The target is a DUF192 domain-containing protein from unclassified Candidatus Hadarchaeia, possibly a single domain of it.

Target sequence: MRLVNLTTGKLLASEVELADTFWRRFRGLMLRGKFQQGKALLFKFPKPGRRSVHMWFVRFSIDLVYLDSSFRVVELRAQLKPWRFYRPRATVSYLIELPAGTISRVRVEVGHEISLEGKR

Starting nanobody (VHH) binder, numbered sequentially along the chain: QVQLQESGGGLVQAGGSLRLSCTTSGLTKRPDIFSWFRQAPGEEREFVGAIDVRLGITDYADSVKGRFTISRDNAKNTFYLQMNSLKTEDTAVYYCAAIVLDIGDDDGFGAYWGQGTQVTVSS

Backbone model:
């Protein structure tokens, strides 16, 4: 599976892991040794809401891309550090966690439309 | 209402030991993650250690590895930080923190903090 910015045509990630259960969403990237460029963790929430992120047991910084139900970017947080907590201002239906620096490198902006593509 | 209360701080000589306690109240269920942080004057709050309560997995800052141990007593809703071989650099206000999941609503989990307890290590 791939995440593509349809607004710009640029690739966000070539390998996407889904976090579609309560426990997968809570655990996220905890206890992982690294988060390689080209990877993403995609959270699908059961209903729209302000979806907080914790960085406990996450040993590297990450970027956050929050999406509405139409897969449109509504909020961004770059360079969220280990052992930090972030609560978004927007109501969201999805969250993409990406390696730190991806937002800047790919130029993700609020209002961009994202697509999940592929057969995996 | 959720409250965390630290105790056990004080003055200790370098090389000595202290045990900090953090008692939780007002929780509808046990914390999922529990941690200790510290802050020296003029510095940012620093991670000390954490435990994943369900799995028992722990992690510690490099500066305290081998000297500090987190433990818990479920019967008393209490978490501990055992601090051995204390150094003057360990002087700080120590804070406990808990993450608690609210089943059925991701926006309902919270990070809760205690008020802090002073630890002073003299040479």
């Amino acid at each position: 599976m791939r995440l593509v910015n349809l607004t710009t045509g640029k690739l966000l990630a070539s390998e996407v892991e889904l976090a579609d259960t309560f426990w997968r969403r809570f655990r996220g990237l905890m206890l992982r040794g690294k988060f390689q460029q080209g990877k993403a963790l995609l959270f699908k929430f059961p209903k729209p809401g302000r979806r907080s992120v914790h960085m406990w047991f996450v040993r590297f910084s990450i970027d956050l891309v929050y999406l509405d139900s139409s897969f449109r970017v509504v909020e961004l947080r770059a360079q969220l550090k280990p052992w930090r907590f972030y609560r978004p201002r927007a109501t969201v239906s999805y969250l993409i966690e990406l390696p730190a620096g991806t937002i800047s490198r790919v130029r993700v902006e609020v209002g961009h439309e994202i697509s999940l593509e592929g057969k995996r | 209402q959720v409250q965390l209360q630290e105790s056990g701080g004080g003055l200790v000589q370098a090389g000595g030991s202290l045990r900090l306690s953090c008692t939780t109240s007002g929780l509808t269920k046990r914390p999922d993650i529990f941690s200790w942080f510290r802050q020296a004057p003029g510095e940012e709050r620093e991670f000390v250690g954490a435990i994943d309560v369900r799995l028992g997995i722990t992690d510690y800052a490099d500066s305290v590895k081998g000297r500090f141990t987190i433990s818990r007593d479920n019967a008393k809703n209490t978490f501990y930080l055992q601090m051995n071989s204390l150094k003057t650099e360990d002087t700080a206000v120590y804070y406990c923190a808990a993450i608690v999941l609210d089943i059925g609503d991701d926006d309902g989990f919270g990070a809760y903090w205690g008020q802090g307890t002073q630890v002073t290590v003299s040479s």

All structures and binding effects described here come from computation rather than measurement.

## Round 1: Asp106→Asn

The Asp106→Asn edit in the binder's CDR3 is predicted to leave binding about unchanged. The aspartate only grazes target Arg51, whereas the neutral asparagine rests against target Gly49 in a shifted pose. Binder Leu101 gains target His54, while binder Ala50, Arg54 and Ile99 each give up some packing. The charge at position 106 appears dispensable, and the starting design remains the running best.

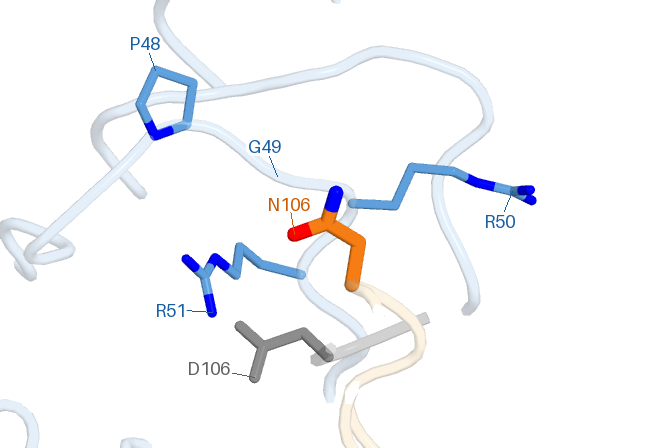
Asp106→Asn near target Gly49 and Arg51, with the old binder laid onto the new pose; in the close-ups the old side chain is gray, the new one orange and the target's residues blue. Throughout, dashed lines are the polar contacts of just the one model drawn; the text counts only contacts that most of the models share.

## Round 2: Ser35→Asn and Phe109→Tyr

The variant carrying Ser35→Asn in CDR1 and Phe109→Tyr in CDR3 is expected to bind more weakly than the running best. Originally, Ser35 hydrogen-bonds to target Trp56, and Phe109 lies against target Ser52, His54 and Phe85. The variant cannot be placed reliably, so its contacts are unknown. A larger residue may crowd Trp56, or the tyrosine hydroxyl may lack a partner. The effects cannot be separated, and neither edit is kept.

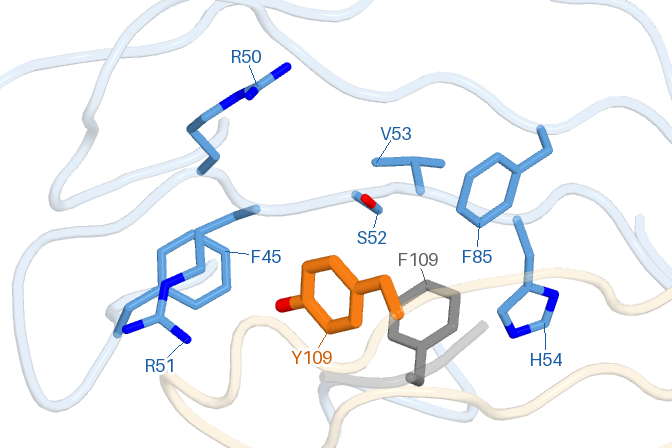
Phe109→Tyr near target Ser52, His54 and Phe85, with the variant laid onto the earlier design's pose.

## Round 3: Ser35→Trp and Asp106→Ser

Together, Ser35→Trp and Asp106→Ser give a large predicted regression from the running best. No dependable pose emerges. Tryptophan replaces the small hydroxyl side chain that bonds to target Trp56 with a bulky ring, while Asp106 has only a marginal contact with target Arg51 to lose. Since position 106 already tolerates asparagine, crowding at position 35 is the likelier cause, though it is not isolated. Both edits are dropped.

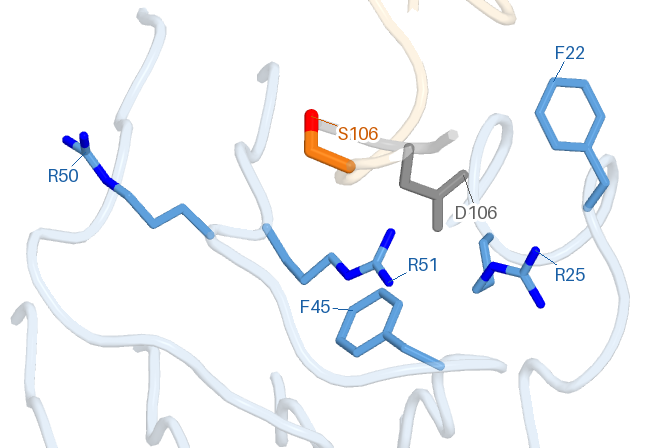
Asp106→Ser near target Arg50 and Arg51, with the variant laid onto the earlier design's pose.

## Round 4: Ile33→Phe

Modelling Ile33→Phe in CDR1 suggests better binding to the target. Isoleucine contacts target Phe26, Trp56 and Phe57; phenylalanine keeps Trp56 and Phe57 and exchanges Phe26 for Met30 and His54. A broad, flat ring plausibly fills this largely aromatic patch better than a branched chain does. Binder Ile99 also moves from target His54 to Phe85, and binder Arg54 leaves target Trp23. The variant becomes the running best.

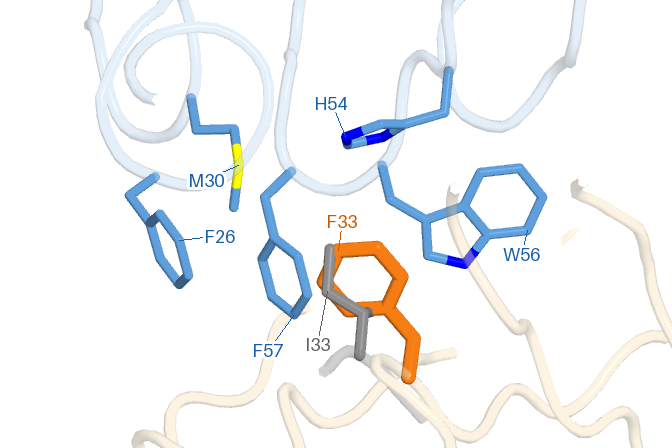
Ile33→Phe among target Phe26, Met30, His54, Trp56 and Phe57.

## Round 5: Ile51→Phe

With Ile51→Phe in CDR2, the binder is predicted to bind more weakly than the running best. Either side chain merely brushes target Phe57. Binder Arg54 regains target Trp23 and binder Ile99 loses target Phe85, but these changes do not clearly explain the result. Position 51 usually faces into the nanobody fold, where a larger ring could disturb CDR2. Ile51 is retained.

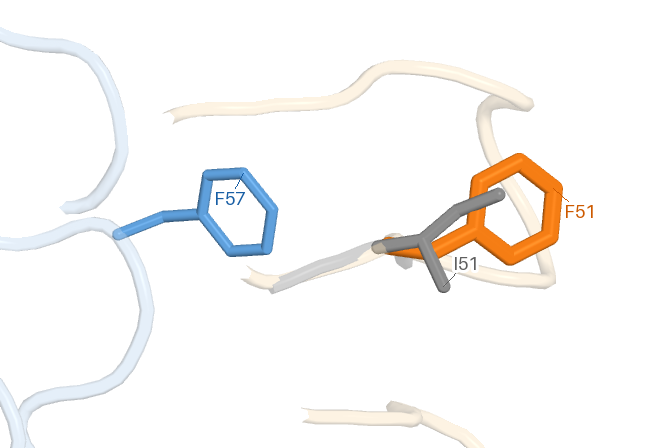
Ile51→Phe near target Phe57.

## Round 6: Ile99→Arg and Ile103→Thr

The CDR3 edits Ile99→Arg and Ile103→Thr mark a steep computed decline from the running best. Beforehand, Ile99 sits against target Trp56 and Phe85, and Ile103 has no persistent target contact. The variant's position on the target is uncertain. Burying a long, charged arginine against those rings could be costly, although the threonine might also alter the loop. Neither edit is carried forward.

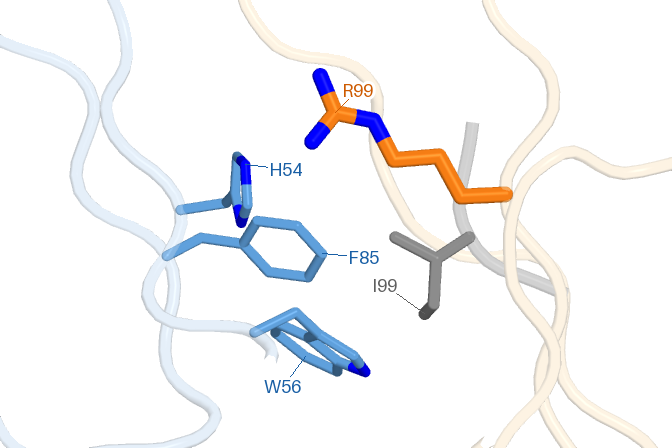
Ile99→Arg near target His54, Trp56 and Phe85, with the variant laid onto the earlier design's pose.

## Round 7: Asp105→Glu

Calculations on Asp105→Glu in CDR3 suggest essentially unchanged binding. Asp105 makes a hydrogen bond through its backbone to target Arg51, whereas the longer glutamate forms a salt bridge with target Lys47. One polar contact replaces another, probably in an exposed setting where water competes for both. The running best keeps Asp105.

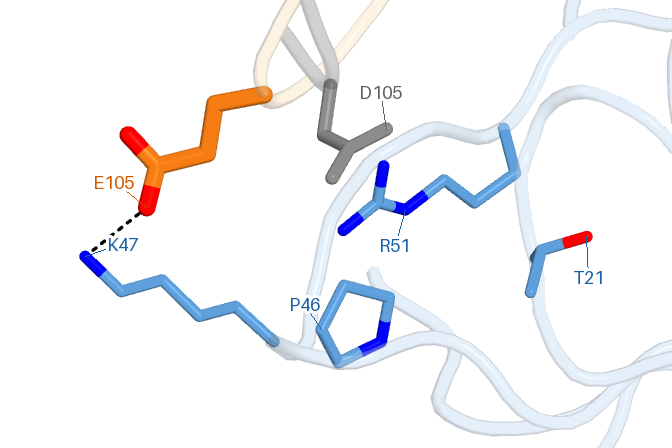
Asp105→Glu near target Lys47 and Arg51.

## Round 8: Ile57→Ser

The Ile57→Ser variant, edited in CDR2, is expected to bind far more weakly than the running best. Binder Ile57 lies against target Leu31, and with serine the complex has no reliable arrangement. A small polar residue cannot reproduce that hydrophobic contact and may also support the CDR2 loop less well. This single edit shows that a modest-looking contact position can matter greatly in the model. Ile57 stays.

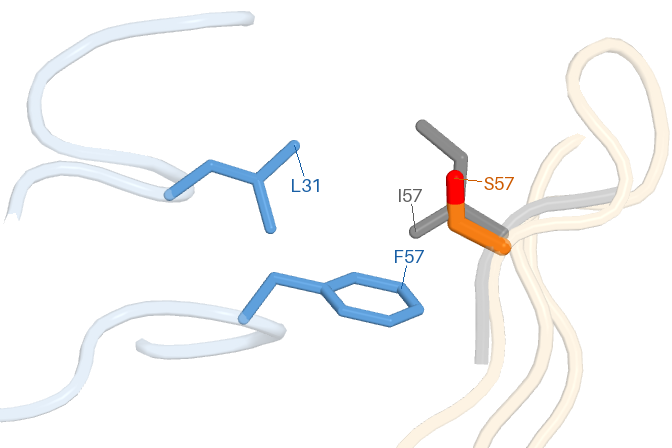
Ile57→Ser near target Leu31 and Phe57.

## Round 9: Phe33→Thr and Ile103→Tyr

Combining Phe33→Thr with Ile103→Tyr produces a large predicted setback. Phe33 spans target Met30, His54, Trp56 and Phe57, while Ile103 makes no lasting contact; the variant yields no trustworthy pose. Threonine is probably too small and polar to cover this patch, consistent with the preference for phenylalanine over isoleucine. However, position 103 changes both here and in the similarly poor round 6, so it may contribute. Both edits are discarded.

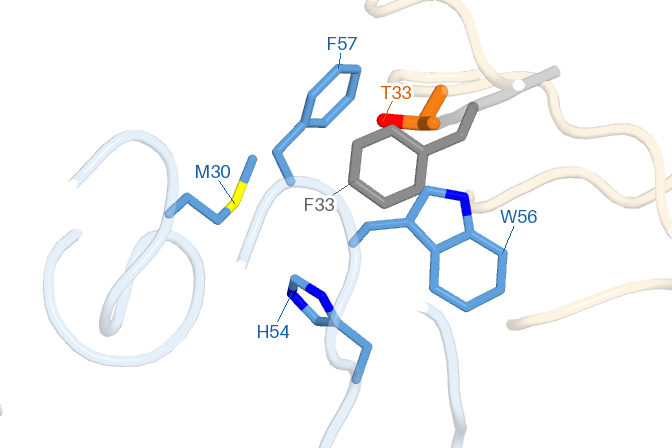
Phe33→Thr among target Met30, His54, Trp56 and Phe57.

## Round 10: Ala111→Leu

Modelling Ala111→Leu in CDR3 points to better binding. Alanine reaches only target Phe85, whereas leucine contacts Trp56 as well, apparently filling space beside the two rings. The binder's framework also engages further, with Phe37 meeting target Trp83 and Glu44 forming a salt bridge with target Arg84. Binder Ile99 returns from target Phe85 to His54. Leu111 joins Phe33 in the running best.

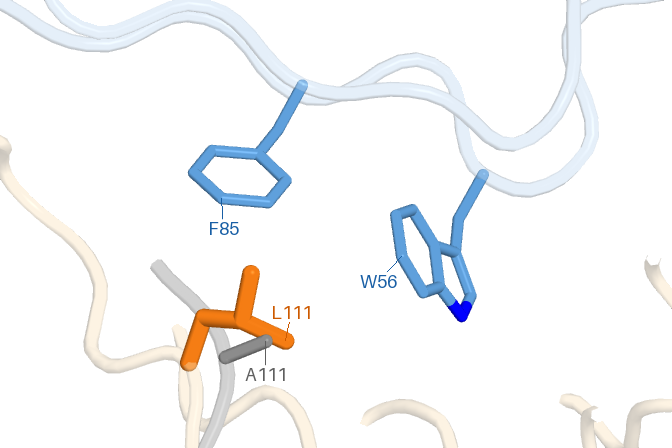
Ala111→Leu beside target Trp56 and Phe85, with the old binder laid onto the new pose.

## Round 11: Asp52→Ala

The Asp52→Ala variant, edited in CDR2, and the running best are predicted to bind about equally. Both side chains touch target Phe57, suggesting that this contact does not need the carboxylate. Elsewhere, binder Asp102 gains target Phe22, and binder Asp107 loses a hydrogen bond to the backbone of target Ser52. The edit is not adopted.

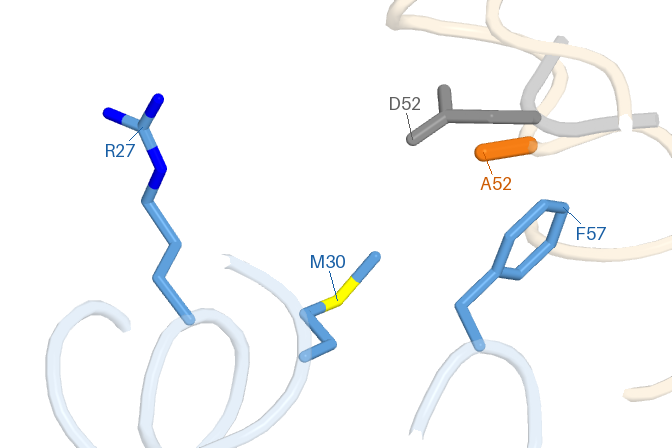
Asp52→Ala near target Arg27, Met30 and Phe57.

## Round 12: Asp52→Val and Leu111→Gly

Pairing Asp52→Val with Leu111→Gly gives a marked regression in computed binding. Valine preserves the contact with target Phe57, but glycine loses leucine's hold on target Trp56 and Phe85. The salt bridge from binder Glu44 to target Arg84 also disappears, as does the contact of binder Ile99 with target His54, and new packing elsewhere does not compensate. Removing the side chain at 111 is the likelier cause given round 10, although valine is not tested alone. The running best is unchanged.

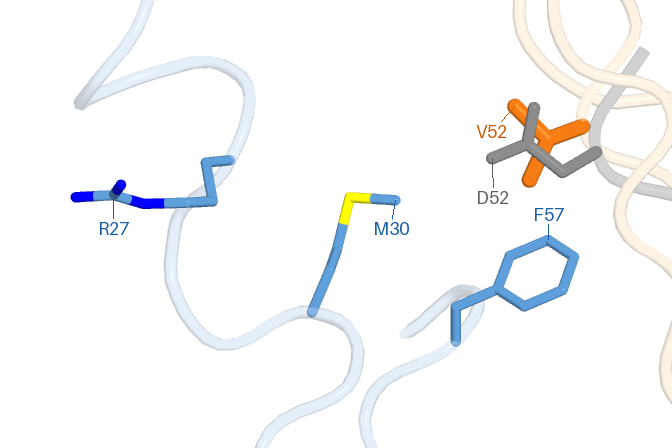
Asp52→Val near target Arg27, Met30 and Phe57.

## Round 13: Leu101→Phe and Phe109→Ile

Calculations on Leu101→Phe with Phe109→Ile, both in CDR3, suggest better binding. In the running best, Leu101 only skims target His54; phenylalanine settles against it and against Arg25 and Phe26 in a target helix. Position 109 moves from target Ser52, Val53 and His54 to Phe85. The new ring may join the helix and loop surfaces while isoleucine preserves hydrophobic cover nearby, but neither edit can be credited alone. Both enter the running best.

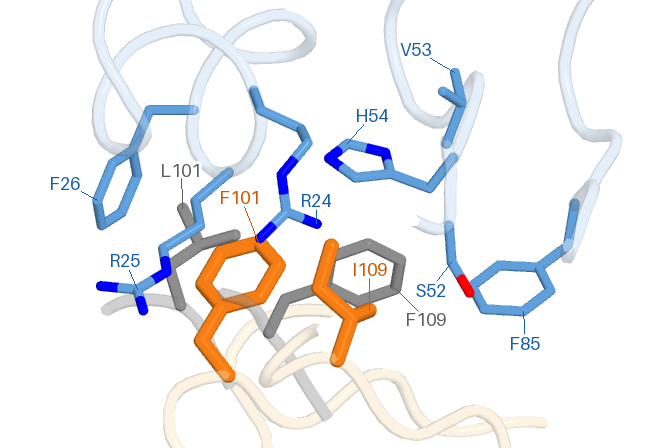
Leu101→Phe and Phe109→Ile near target Arg25, Phe26, Ser52, His54 and Phe85.

## Round 14: Asp52→Ala and Asp105→Glu

With Asp52→Ala and Asp105→Glu together, the variant is expected to bind about as well as the running best. Alanine keeps target Phe57 but loses Leu29, which Asp52 now reaches. Asp105 has no stable contact, and glutamate only grazes target Lys47 and Arg51. CDR1 gains packing on target Phe26, Met30 and Trp56, while CDR3 loses its contacts with target Arg24 and Arg25. These changes may offset one another, and neither edit is kept.

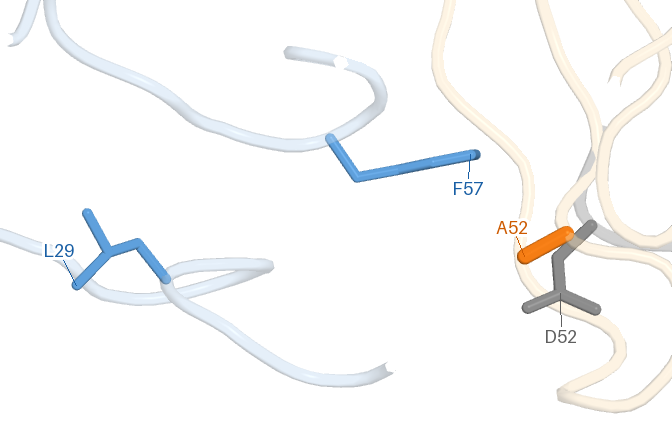
Asp52→Ala near target Leu29 and Phe57.

## Round 15: Ala50→Glu

The CDR2 edit Ala50→Glu brings a large predicted loss relative to the running best. Alanine fits against target Phe57 and Trp83, and with glutamate no credible pose is found. A longer, negatively charged side chain probably crowds these rings and must shed water without a compensating positive partner. Ala50 is retained.

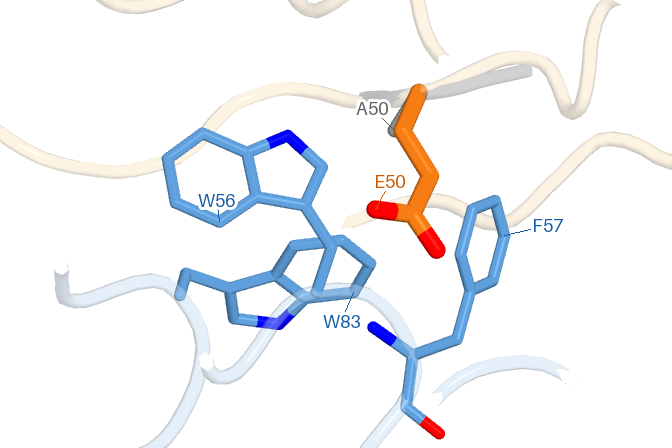
Ala50→Glu near target Trp56, Phe57 and Trp83, with the variant laid onto the earlier design's pose.

## Round 16: Gly108→Asp

Modelling Gly108→Asp in CDR3 indicates little change in binding. Glycine has no consistent target contact, whereas aspartate hydrogen-bonds to target Ser52, including its backbone, and forms a salt bridge with target Arg87. Binder Ile99 trades target His54 for Phe85. The new polar contacts may only repay the cost of desolvation and of replacing a flexible glycine. The running best keeps Gly108.

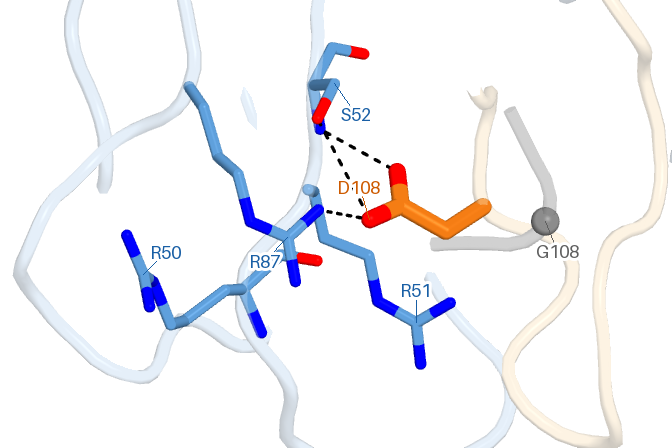
Gly108→Asp near target Ser52 and Arg87.

## Round 17: Asp106→Gly

The Asp106→Gly variant is predicted to bind much like the running best. Neither residue engages the target steadily. Binder Ser35, Asp105 and Asp107 gain packing on target Trp56, Lys47 and Pro46, respectively, without evident benefit. As in round 1, the aspartate appears to contribute little, and the edit is not adopted.

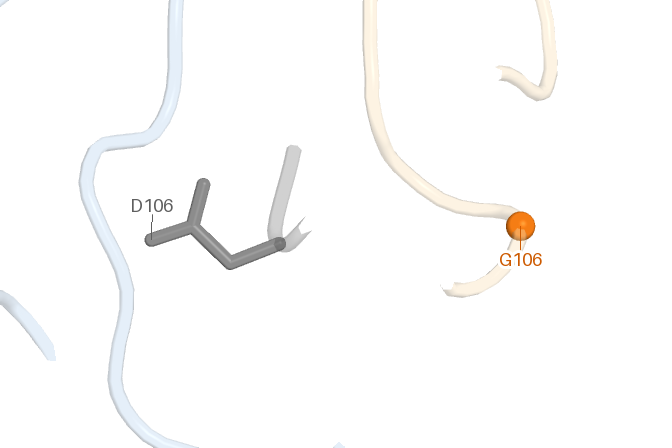
Asp106→Gly, with the old binder laid onto the new pose and no target residue close enough to be drawn.

## The overall best design

The best design is that of round 13, carrying Ile33→Phe, Leu101→Phe, Phe109→Ile and Ala111→Leu. It is predicted to bind far better than the starting nanobody, with moderate confidence in the modelled interface.

Final sequence: QVQLQESGGGLVQAGGSLRLSCTTSGLTKRPDFFSWFRQAPGEEREFVGAIDVRLGITDYADSVKGRFTISRDNAKNTFYLQMNSLKTEDTAVYYCAAIVFDIGDDDGIGLYWGQGTQVTVSS

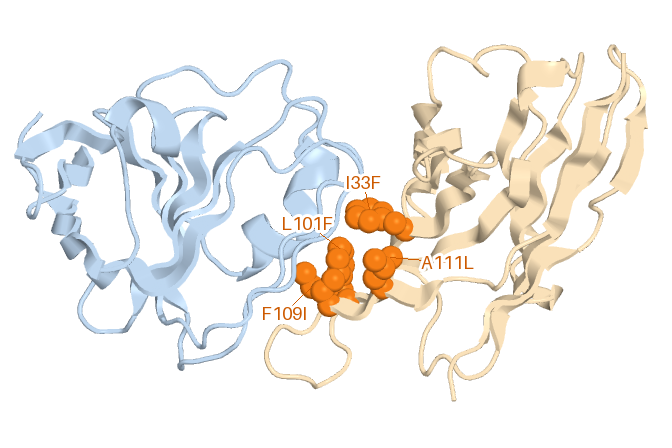
The whole final complex, with the target pale blue, the binder pale orange and the side chains that differ from the start as orange spheres.

## What the target wants from a binder

The predictions favor close hydrophobic packing on the target's loop residues His54, Trp56, Phe57, Trp83 and Phe85, extending to Arg25, Phe26 and Leu29 on its helical surface. The clearest preferences in the binder are an aromatic ring at 33, covering His54, Trp56 and Phe57, and a leucine-sized aliphatic chain at 111, against Trp56 and Phe85. Phe101 and Ile109 are favored as a pair. Framework Phe37 and Phe47 cover target Trp83.

The predictions also favor keeping a small, uncharged residue at binder position 50 and isoleucine at 51 and 57. Ser35, which hydrogen-bonds to target Trp56, and hydrophobic Ile99 appear worth preserving, although their replacements are tested only alongside other edits. Binder Glu44 and Asp102 form salt bridges with target Arg84 and Arg25, but their value is not isolated. The single edits tried at binder positions 52, 105, 106 and 108 make little predicted difference, even when they add a salt bridge.

The changes to avoid, on these predictions, are placing charge against the target's aromatic cluster, enlarging binder positions 35, 50 or 51, and stripping hydrophobic bulk from 33, 57 or 111.